Shaping a minibinder against the ribonuclease VapC

A lysine projects from a helix of the ribonuclease VapC from Pseudomonadota, at the place where the N-terminal loop and second helix of a 75-residue minibinder come together. It offers a charged tip for polar partners and a long aliphatic stem for nonpolar ones. All structures and binding outcomes described here are computational estimates, and none has been tested by experiment.

The target sequence is: MLRYMLDTNICIALLKGRAQKLQNRCNEEAAGLCISSITLYELQTGVEKSRMRVKSQALLHALLANLPVTGFDEAAAVHSGEIRGHLEKQGTPIGPCDTLIAGHARSTGLIIVTDNEKEFRRVDGLIVENWLRV

The starting binder is: DSAYHFNISRSSAARAIELLKKKAREKGFDVSAFDGYEDYTDDEVNQLLEALAVRFTMFGGDPKEVEEVIEEVAQ

Predicted complex (target, then binder):
Amino acid sequence: MLRYMLDTNICIALLKGRAQKLQNRCNEEAAGLCISSITLYELQTGVEKSRMRVKSQALLHALLANLPVTGFDEAAAVHSGEIRGHLEKQGTPIGPCDTLIAGHARSTGLIIVTDNEKEFRRVDGLIVENWLRV
Amino acid sequence: DSAYHFNISRSSAARAIELLKKKAREKGFDVSAFDGYEDYTDDEVNQLLEALAVRFTMFGGDPKEVEEVIEEVAQ
Repeated sequence: MLRYMLDTNICIALLKGRAQKLQNRCNEEAAGLCISSITLYELQTGVEKSRMRVKSQALLHALLANLPVTGFDEAAAVHSGEIRGHLEKQGTPIGPCDTLIAGHARSTGLIIVTDNEKEFRRVDGLIVENWLRV
Repeated sequence: DSAYHFNISRSSAARAIELLKKKAREKGFDVSAFDGYEDYTDDEVNQLLEALAVRFTMFGGDPKEVEEVIEEVAQ
């Protein structure tokens, strides 16, 4: 059963291979992990921009072998719009892709795993964990 | 910024890839992404080895096994 959605920055940390505590926690929780298709879009953008394309593409494919991609659907879009509207009204917006990922995690009842705790904690009804700082 | 940077001969890099794929398969890892590199440049083969090393450790492979493979191909 899925429990955790990793944000894009956490995935980038896994792709670098330097974060042993993150790797260990991901191994312990492996069956419950996923990423949003929005994160896949961001990671593929990084591959297309990379000077080390073979390495970057192979790493992304390897990550996806262990992390299911959850499709961004109508429910995710509604939650994301609600989040964006609320945060803009409060004068405290977060990044556009972070808004989509937050809405996706909230719409599916998943815990977001990120190192951008301050930004994601602005989102009502979202449980946030940081596996890089604990 | 990556954990692994290799600049070894193509033949050593290719041998290391195949040894590390064998170890990964023994652990049940899907390593099909690391096939079909015959037409890659020498630099691209080193890049692929670097990616495989990260893949191996990403979800439970022991970094010492990567070190052992690199030491073996240096003989």

This lysine, target Lys55, forms a salt bridge with binder Glu50 and hydrogen bonds with binder Ser2, Tyr4 and Gln47. The binder's first residues also reach target Lys16, Gly17 and Arg18, while its second helix runs from target Met52 to Asn66. Each variant is made from, and compared with, the best design so far, called the template.

The first variant combines Q47W and V54F in the second helix. Binder Gln47 lies against target Met52, Val54 and Lys55 and hydrogen bonds to the backbone of the latter two, while the binder's own Val54 touches target Leu59. The predicted effect is strongly negative. No reliable bound arrangement emerges; the aromatic rings may be too bulky, or the glutamine's bonds may be missed, but the edits cannot be separated.

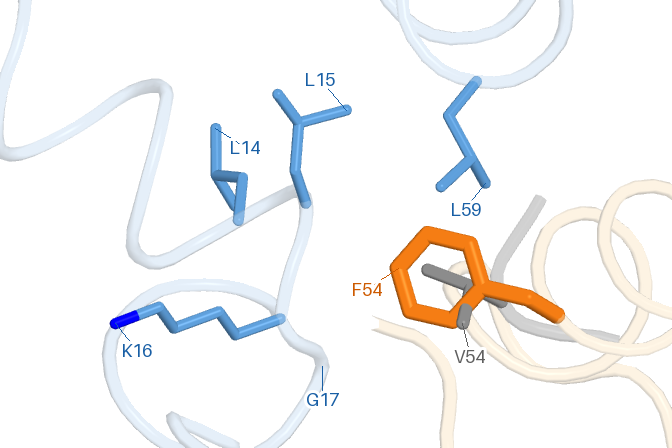
The V54F edit near target Leu15, Lys16 and Leu59, with the old side chain gray, the new one orange and target residues blue. Throughout, dashed lines are the polar contacts of just the one model drawn; the text goes by what most predictions agree on, which may be fewer bonds.

H5R changes a histidine in the N-terminal loop that has no consistent contact with the target. Here the predicted effect is positive, and the variant becomes the template. Arg5 only grazes target Met52, while the distant binder Phe59 gains contact with target Leu67. These small changes do not clearly explain the improvement.

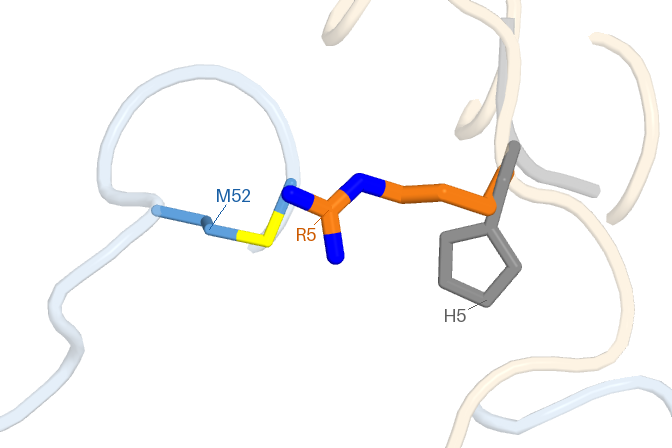
The H5R edit beside target Met52.

D30N removes the charge from a loop aspartate that just brushes target Ala65. The predicted effect is neutral, so the template stays. Asn30 finds no stable partner, and binder Met58 loses target Leu63 while binder Phe59 loses target Cys26 and Leu67, apparently at little cost.

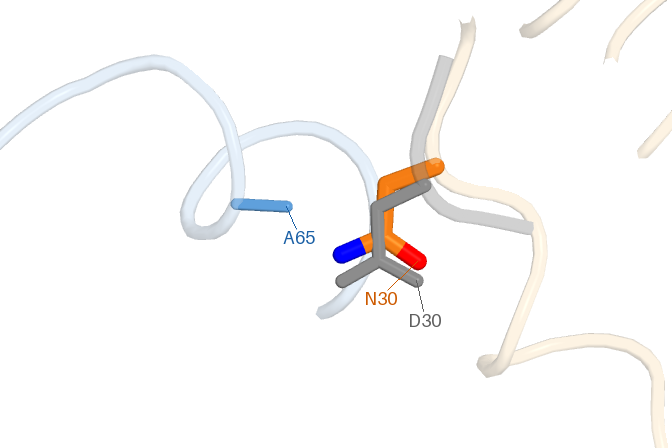
The D30N edit beside target Ala65.

V54I adds a carbon to the binder valine, which in this template rests on target Leu15 and Leu59. With a positive predicted effect, the edit is carried forward. Ile54 keeps Leu59 and meets target Lys16 and Gly17 in place of Leu15. The longer branched side chain probably spans the space between the target's helices more fully.

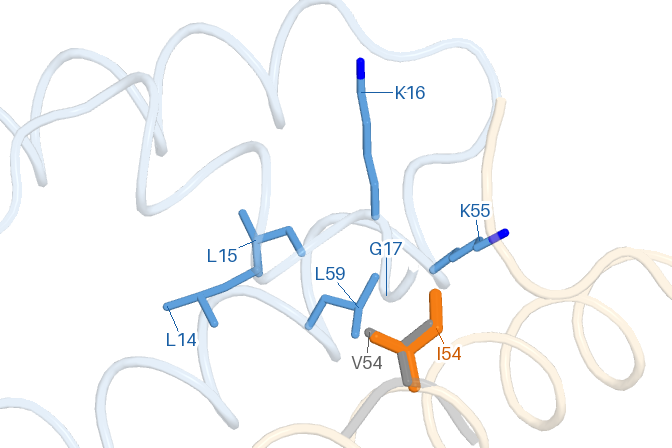
The V54I edit among target Leu15, Lys16, Gly17 and Leu59.

The next variant pairs F34Q with Q47L. Binder Phe34, in a loop, covers target Ala58, and Gln47 bonds to the backbone of target Val54 and Lys55. The predicted effect is negative by a wide margin, and the complex cannot be placed with confidence. Leucine cannot make the glutamine's side-chain hydrogen bonds, and glutamine is a poor substitute for an aromatic face, so either edit could be responsible.

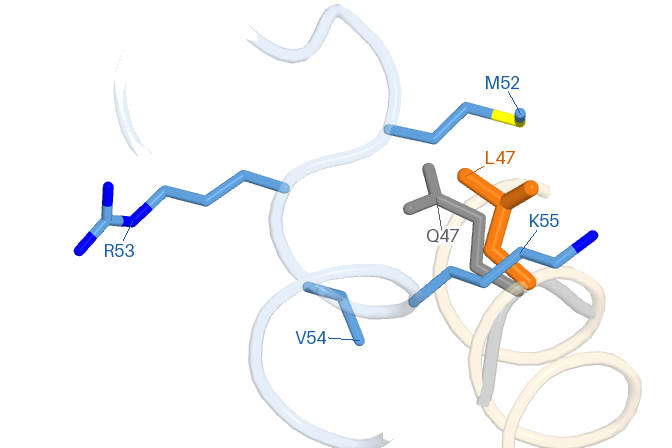
The Q47L edit near target Met52, Val54 and Lys55, with the variant laid onto the earlier design's pose.

A3G and R55K also come together. Binder Ala3 shares a main-chain hydrogen bond with target Lys16 and touches Gly17, while binder Arg55, in the second helix, leans on target Ala62. The pair has a large negative predicted effect. The new lysine still reaches Ala62, but Gly3 disengages. Binder Ser2, Leu48 and Ile54 also lose contacts, although Met58 and Phe59 gain others. Glycine's flexibility may loosen the N-terminal loop, though the lysine could contribute too.

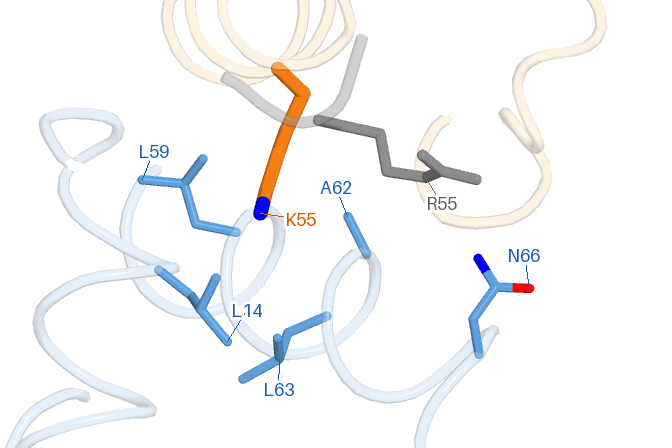
The R55K edit near target Leu59, Ala62 and Asn66.

A51D places a carboxylate in the second helix, where an alanine sits against target Lys55 and Leu59. Its predicted effect is sharply negative, leaving no dependable model of the complex. Despite the nearby lysine, the position probably has too little room and too little water for a larger, charged group.

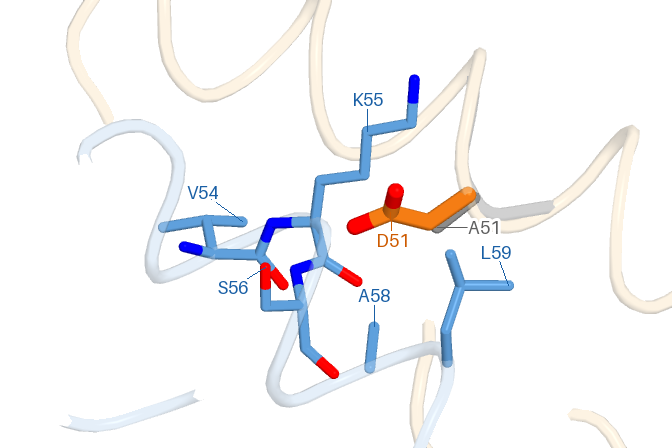
The A51D edit near target Lys55, Ala58 and Leu59, with the variant laid onto the earlier design's pose.

D30N now returns alongside R55A. In this template binder Asp30 has no lasting target contact, and Arg55 lies on target Ala62. The predicted effect is strongly positive, and both edits enter the template. Asn30 settles against target Ala65, Ala55 lightly touches target Leu59 and Ala62, and binder Phe59 gains Ala62 while giving up target Cys26. Removing the long, charged arginine may let the helix sit more comfortably on this nonpolar surface. Because D30N alone is neutral on an earlier template, R55A or the combination is the likelier cause, but R55A is not tested by itself.

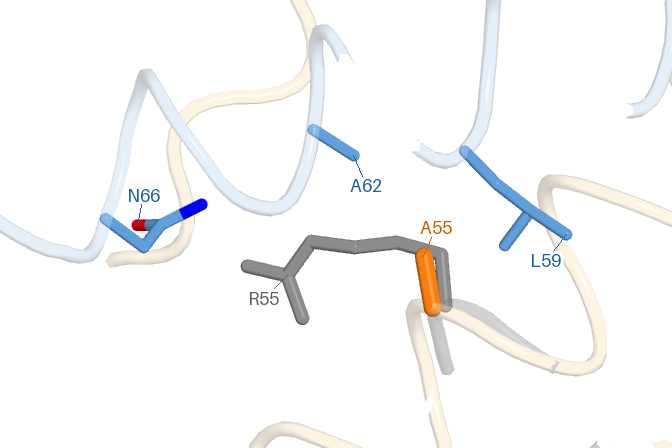
The R55A edit facing target Leu59, Ala62 and Asn66.

Another variant joins S2L with I54E. Binder Ser2 hydrogen bonds to target Arg18 through its backbone and also to Lys55, and Ile54 contacts target Lys16 and Leu59. Together the edits have a strongly negative predicted effect. Glu54 keeps Leu59 and forms a salt bridge with target Lys55, but Leu2 has no settled contact, and binder Asp1 and Ala3 lose their backbone bonds. The new charge pair seemingly cannot repay the release of the N-terminus, which either edit might cause.

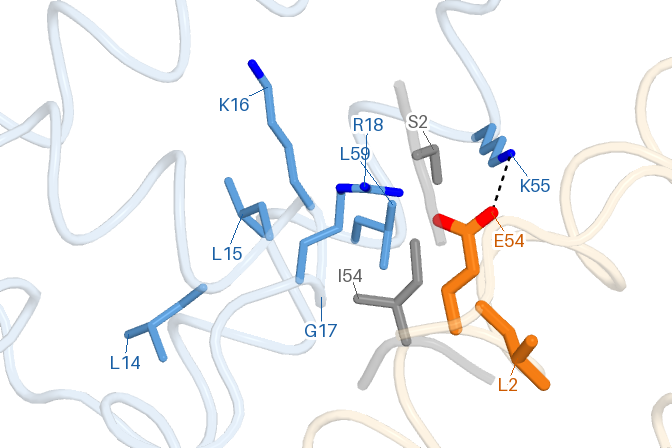
The I54E and S2L edits near target Lys16, Arg18, Lys55 and Leu59.

I54N alone puts a polar amide where the isoleucine bridges target Lys16 and Leu59. The predicted effect is negative. Asn54 retains only Leu59, and hydrogen bonds from binder Asp1, Ser2 and Ala3 disappear, suggesting that the isoleucine helps hold the N-terminal loop against the target.

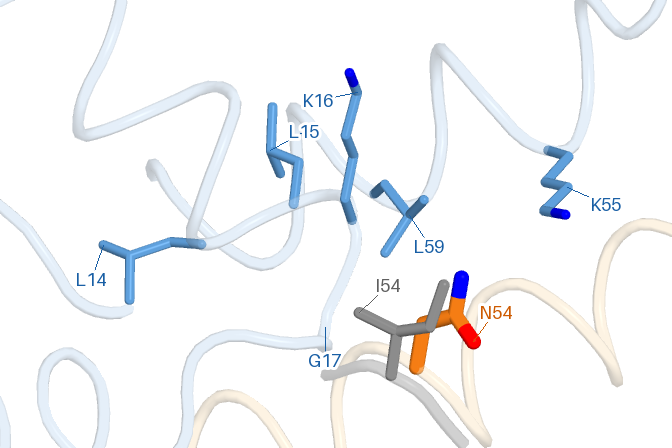
The I54N edit among target Lys16, Gly17, Lys55 and Leu59.

I54A trims the same side chain, lying between target Lys16 and Leu59, to a methyl group. This too has a negative predicted effect. Ala54 touches Leu59 alone, and although binder Ala51 gains target Ala58, Asp1 and Ala3 again lose their hold. Nonpolar character thus appears insufficient without the isoleucine's reach.

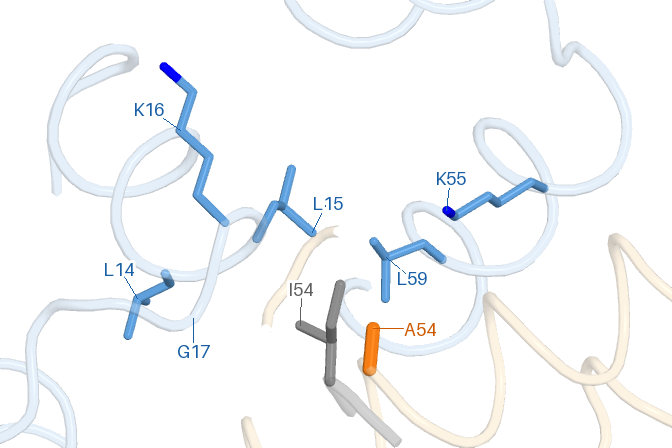
The I54A edit among target Lys16, Gly17, Lys55 and Leu59.

F34S replaces the loop phenylalanine, which now covers target Ala58 and Ala62, with a small polar residue. The predicted effect comes out negative. Ser34 makes no persistent contact, binder Asn30 leaves target Ala65, and binder Met58 leaves target Leu63, while Ala51 picks up target Ala58. The target's alanines form a low, nonpolar patch that a broad ring probably covers far more readily than serine can.

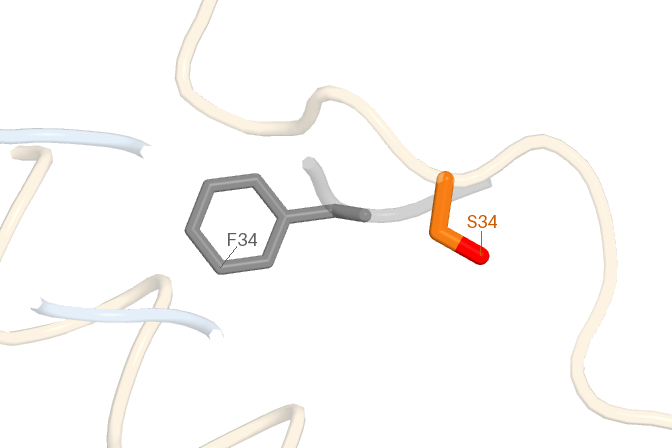
The F34S edit, with the old binder laid onto the new pose and no target residue close enough to be drawn.

A51N introduces an uncharged amide at the alanine facing target Lys55 and Leu59. A large negative predicted effect follows, with no trustworthy placement of the binder. Since asparagine fares like aspartate, charge alone is an unlikely explanation; added size, polarity or both probably conflict with this close approach of the helices.

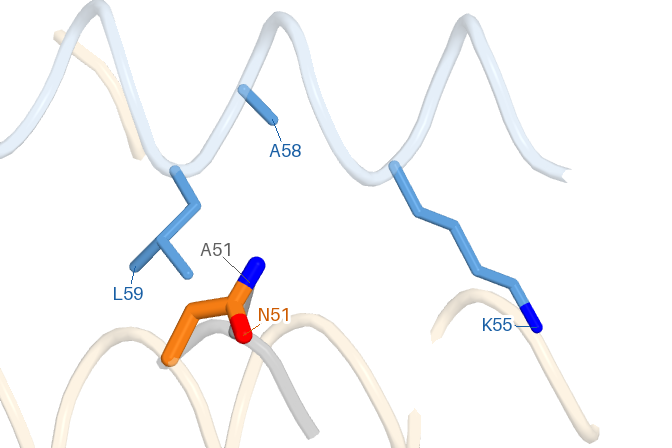
The A51N edit near target Lys55, Ala58 and Leu59.

N30E gives the loop residue resting on target Ala65 a longer, acidic side chain. The predicted effect is neutral, and the template keeps Asn30. Glu30 still meets Ala65, though binder Ala33 loses target His61. This position probably lies near enough to solvent to tolerate a charge.

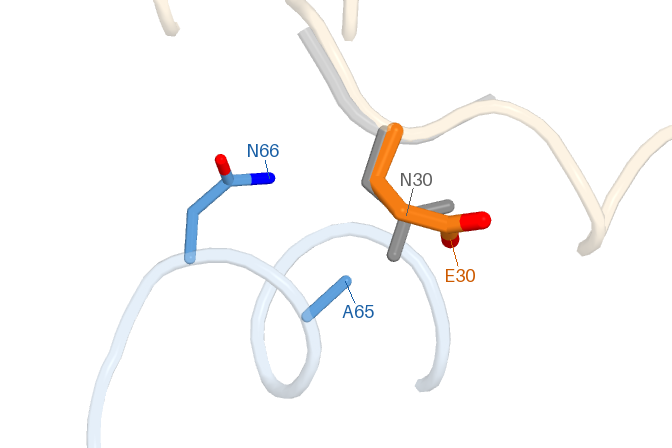
The N30E edit beside target Ala65 and Asn66.

F59M exchanges the second-helix ring that contacts target Ala62 and Asn66 for a flexible thioether. There is essentially no predicted effect, and the edit is not retained. Met59 only skims Asn66, and binder Ala33 loses target His61, but binder Met58 takes up Ala62, which may compensate.

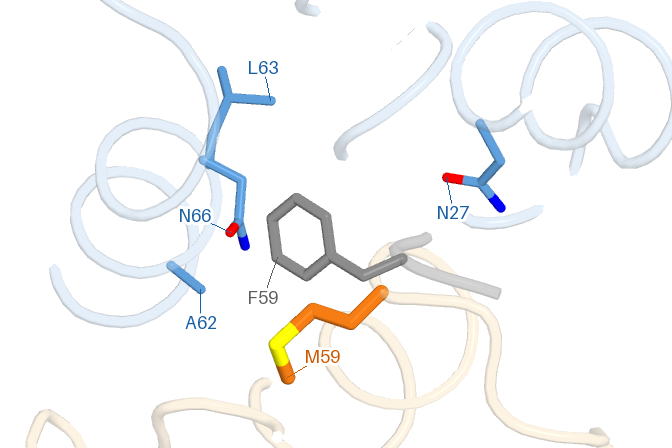
The F59M edit near target Asn27, Ala62, Leu63 and Asn66.

Q47M is next combined with I54L, altering both the glutamine bonded to the backbone of target Val54 and Lys55 and the isoleucine on target Lys16 and Leu59. The predicted effect is heavily negative. Met47 keeps only target Met52, and Leu54 only Leu59. Binder Asp1 trades its backbone bond to target Arg18 for a salt bridge, and Ala3 leaves target Gly17. Lost hydrogen bonding and altered branching may both contribute.

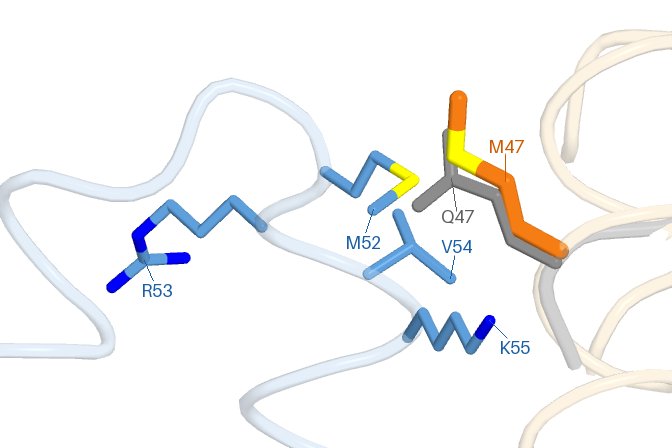
The Q47M edit near target Met52, Val54 and Lys55.

Q47Y changes just the glutamine, with its contacts to target Met52, Val54 and Lys55. The predicted effect is negative. Tyr47 touches only Met52, and the backbone hydrogen bonds are gone, although binder Asp1 gains a salt bridge with target Arg18. Tyrosine can form hydrogen bonds, but its rigid ring presumably cannot put the hydroxyl where the amide sits.

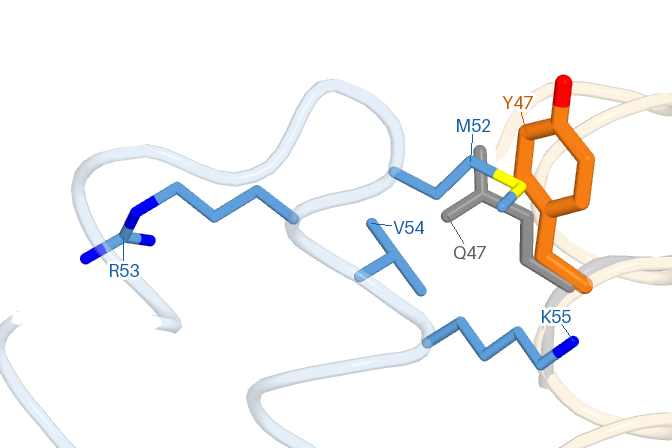
The Q47Y edit near target Met52, Val54 and Lys55.

The best design overall is therefore the template carrying H5R, D30N, V54I and R55A. It is predicted to bind far better than the starting design, and its interface is modelled with confidence.

Its sequence is: DSAYRFNISRSSAARAIELLKKKAREKGFNVSAFDGYEDYTDDEVNQLLEALAIAFTMFGGDPKEVEEVIEEVAQ

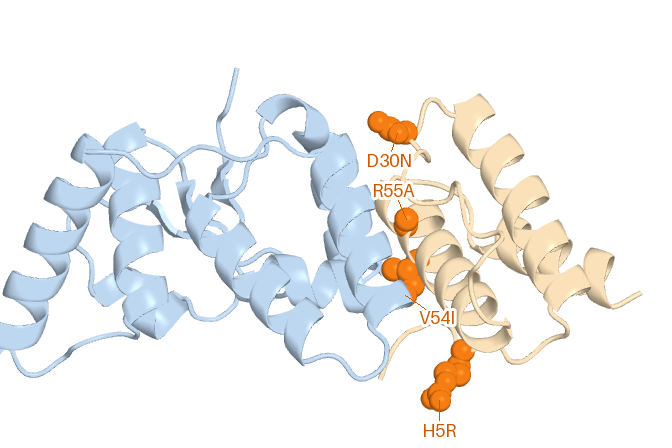
The final complex, with the target pale blue, the binder pale orange and the side chains that differ from the start shown as orange spheres.

The predictions favor a binder whose second helix fits closely around target Lys55 and Leu59. That fit calls for glutamine at binder position 47 to bond with the target backbone, a small alanine at 51, and isoleucine at 54 to reach target Lys16 and apparently steady the N-terminal loop. Binder Glu50 and Met58 supply a salt bridge and nonpolar contact, although neither is varied. Outside the helix, the favored designs keep the first three binder residues bonded along target Lys16 to Arg18, and Phe34 over target Ala58 and Ala62.

Alanine at binder position 55 is favored in company with Asn30, as is arginine at 5 for less evident reasons, while positions 30 and 59 accept some variation. The predictions argue against larger polar residues at 51, small or polar ones at 34 and 54, replacement of the glutamine at 47, and edits that pull the N-terminal loop from the target, even when they add a salt bridge.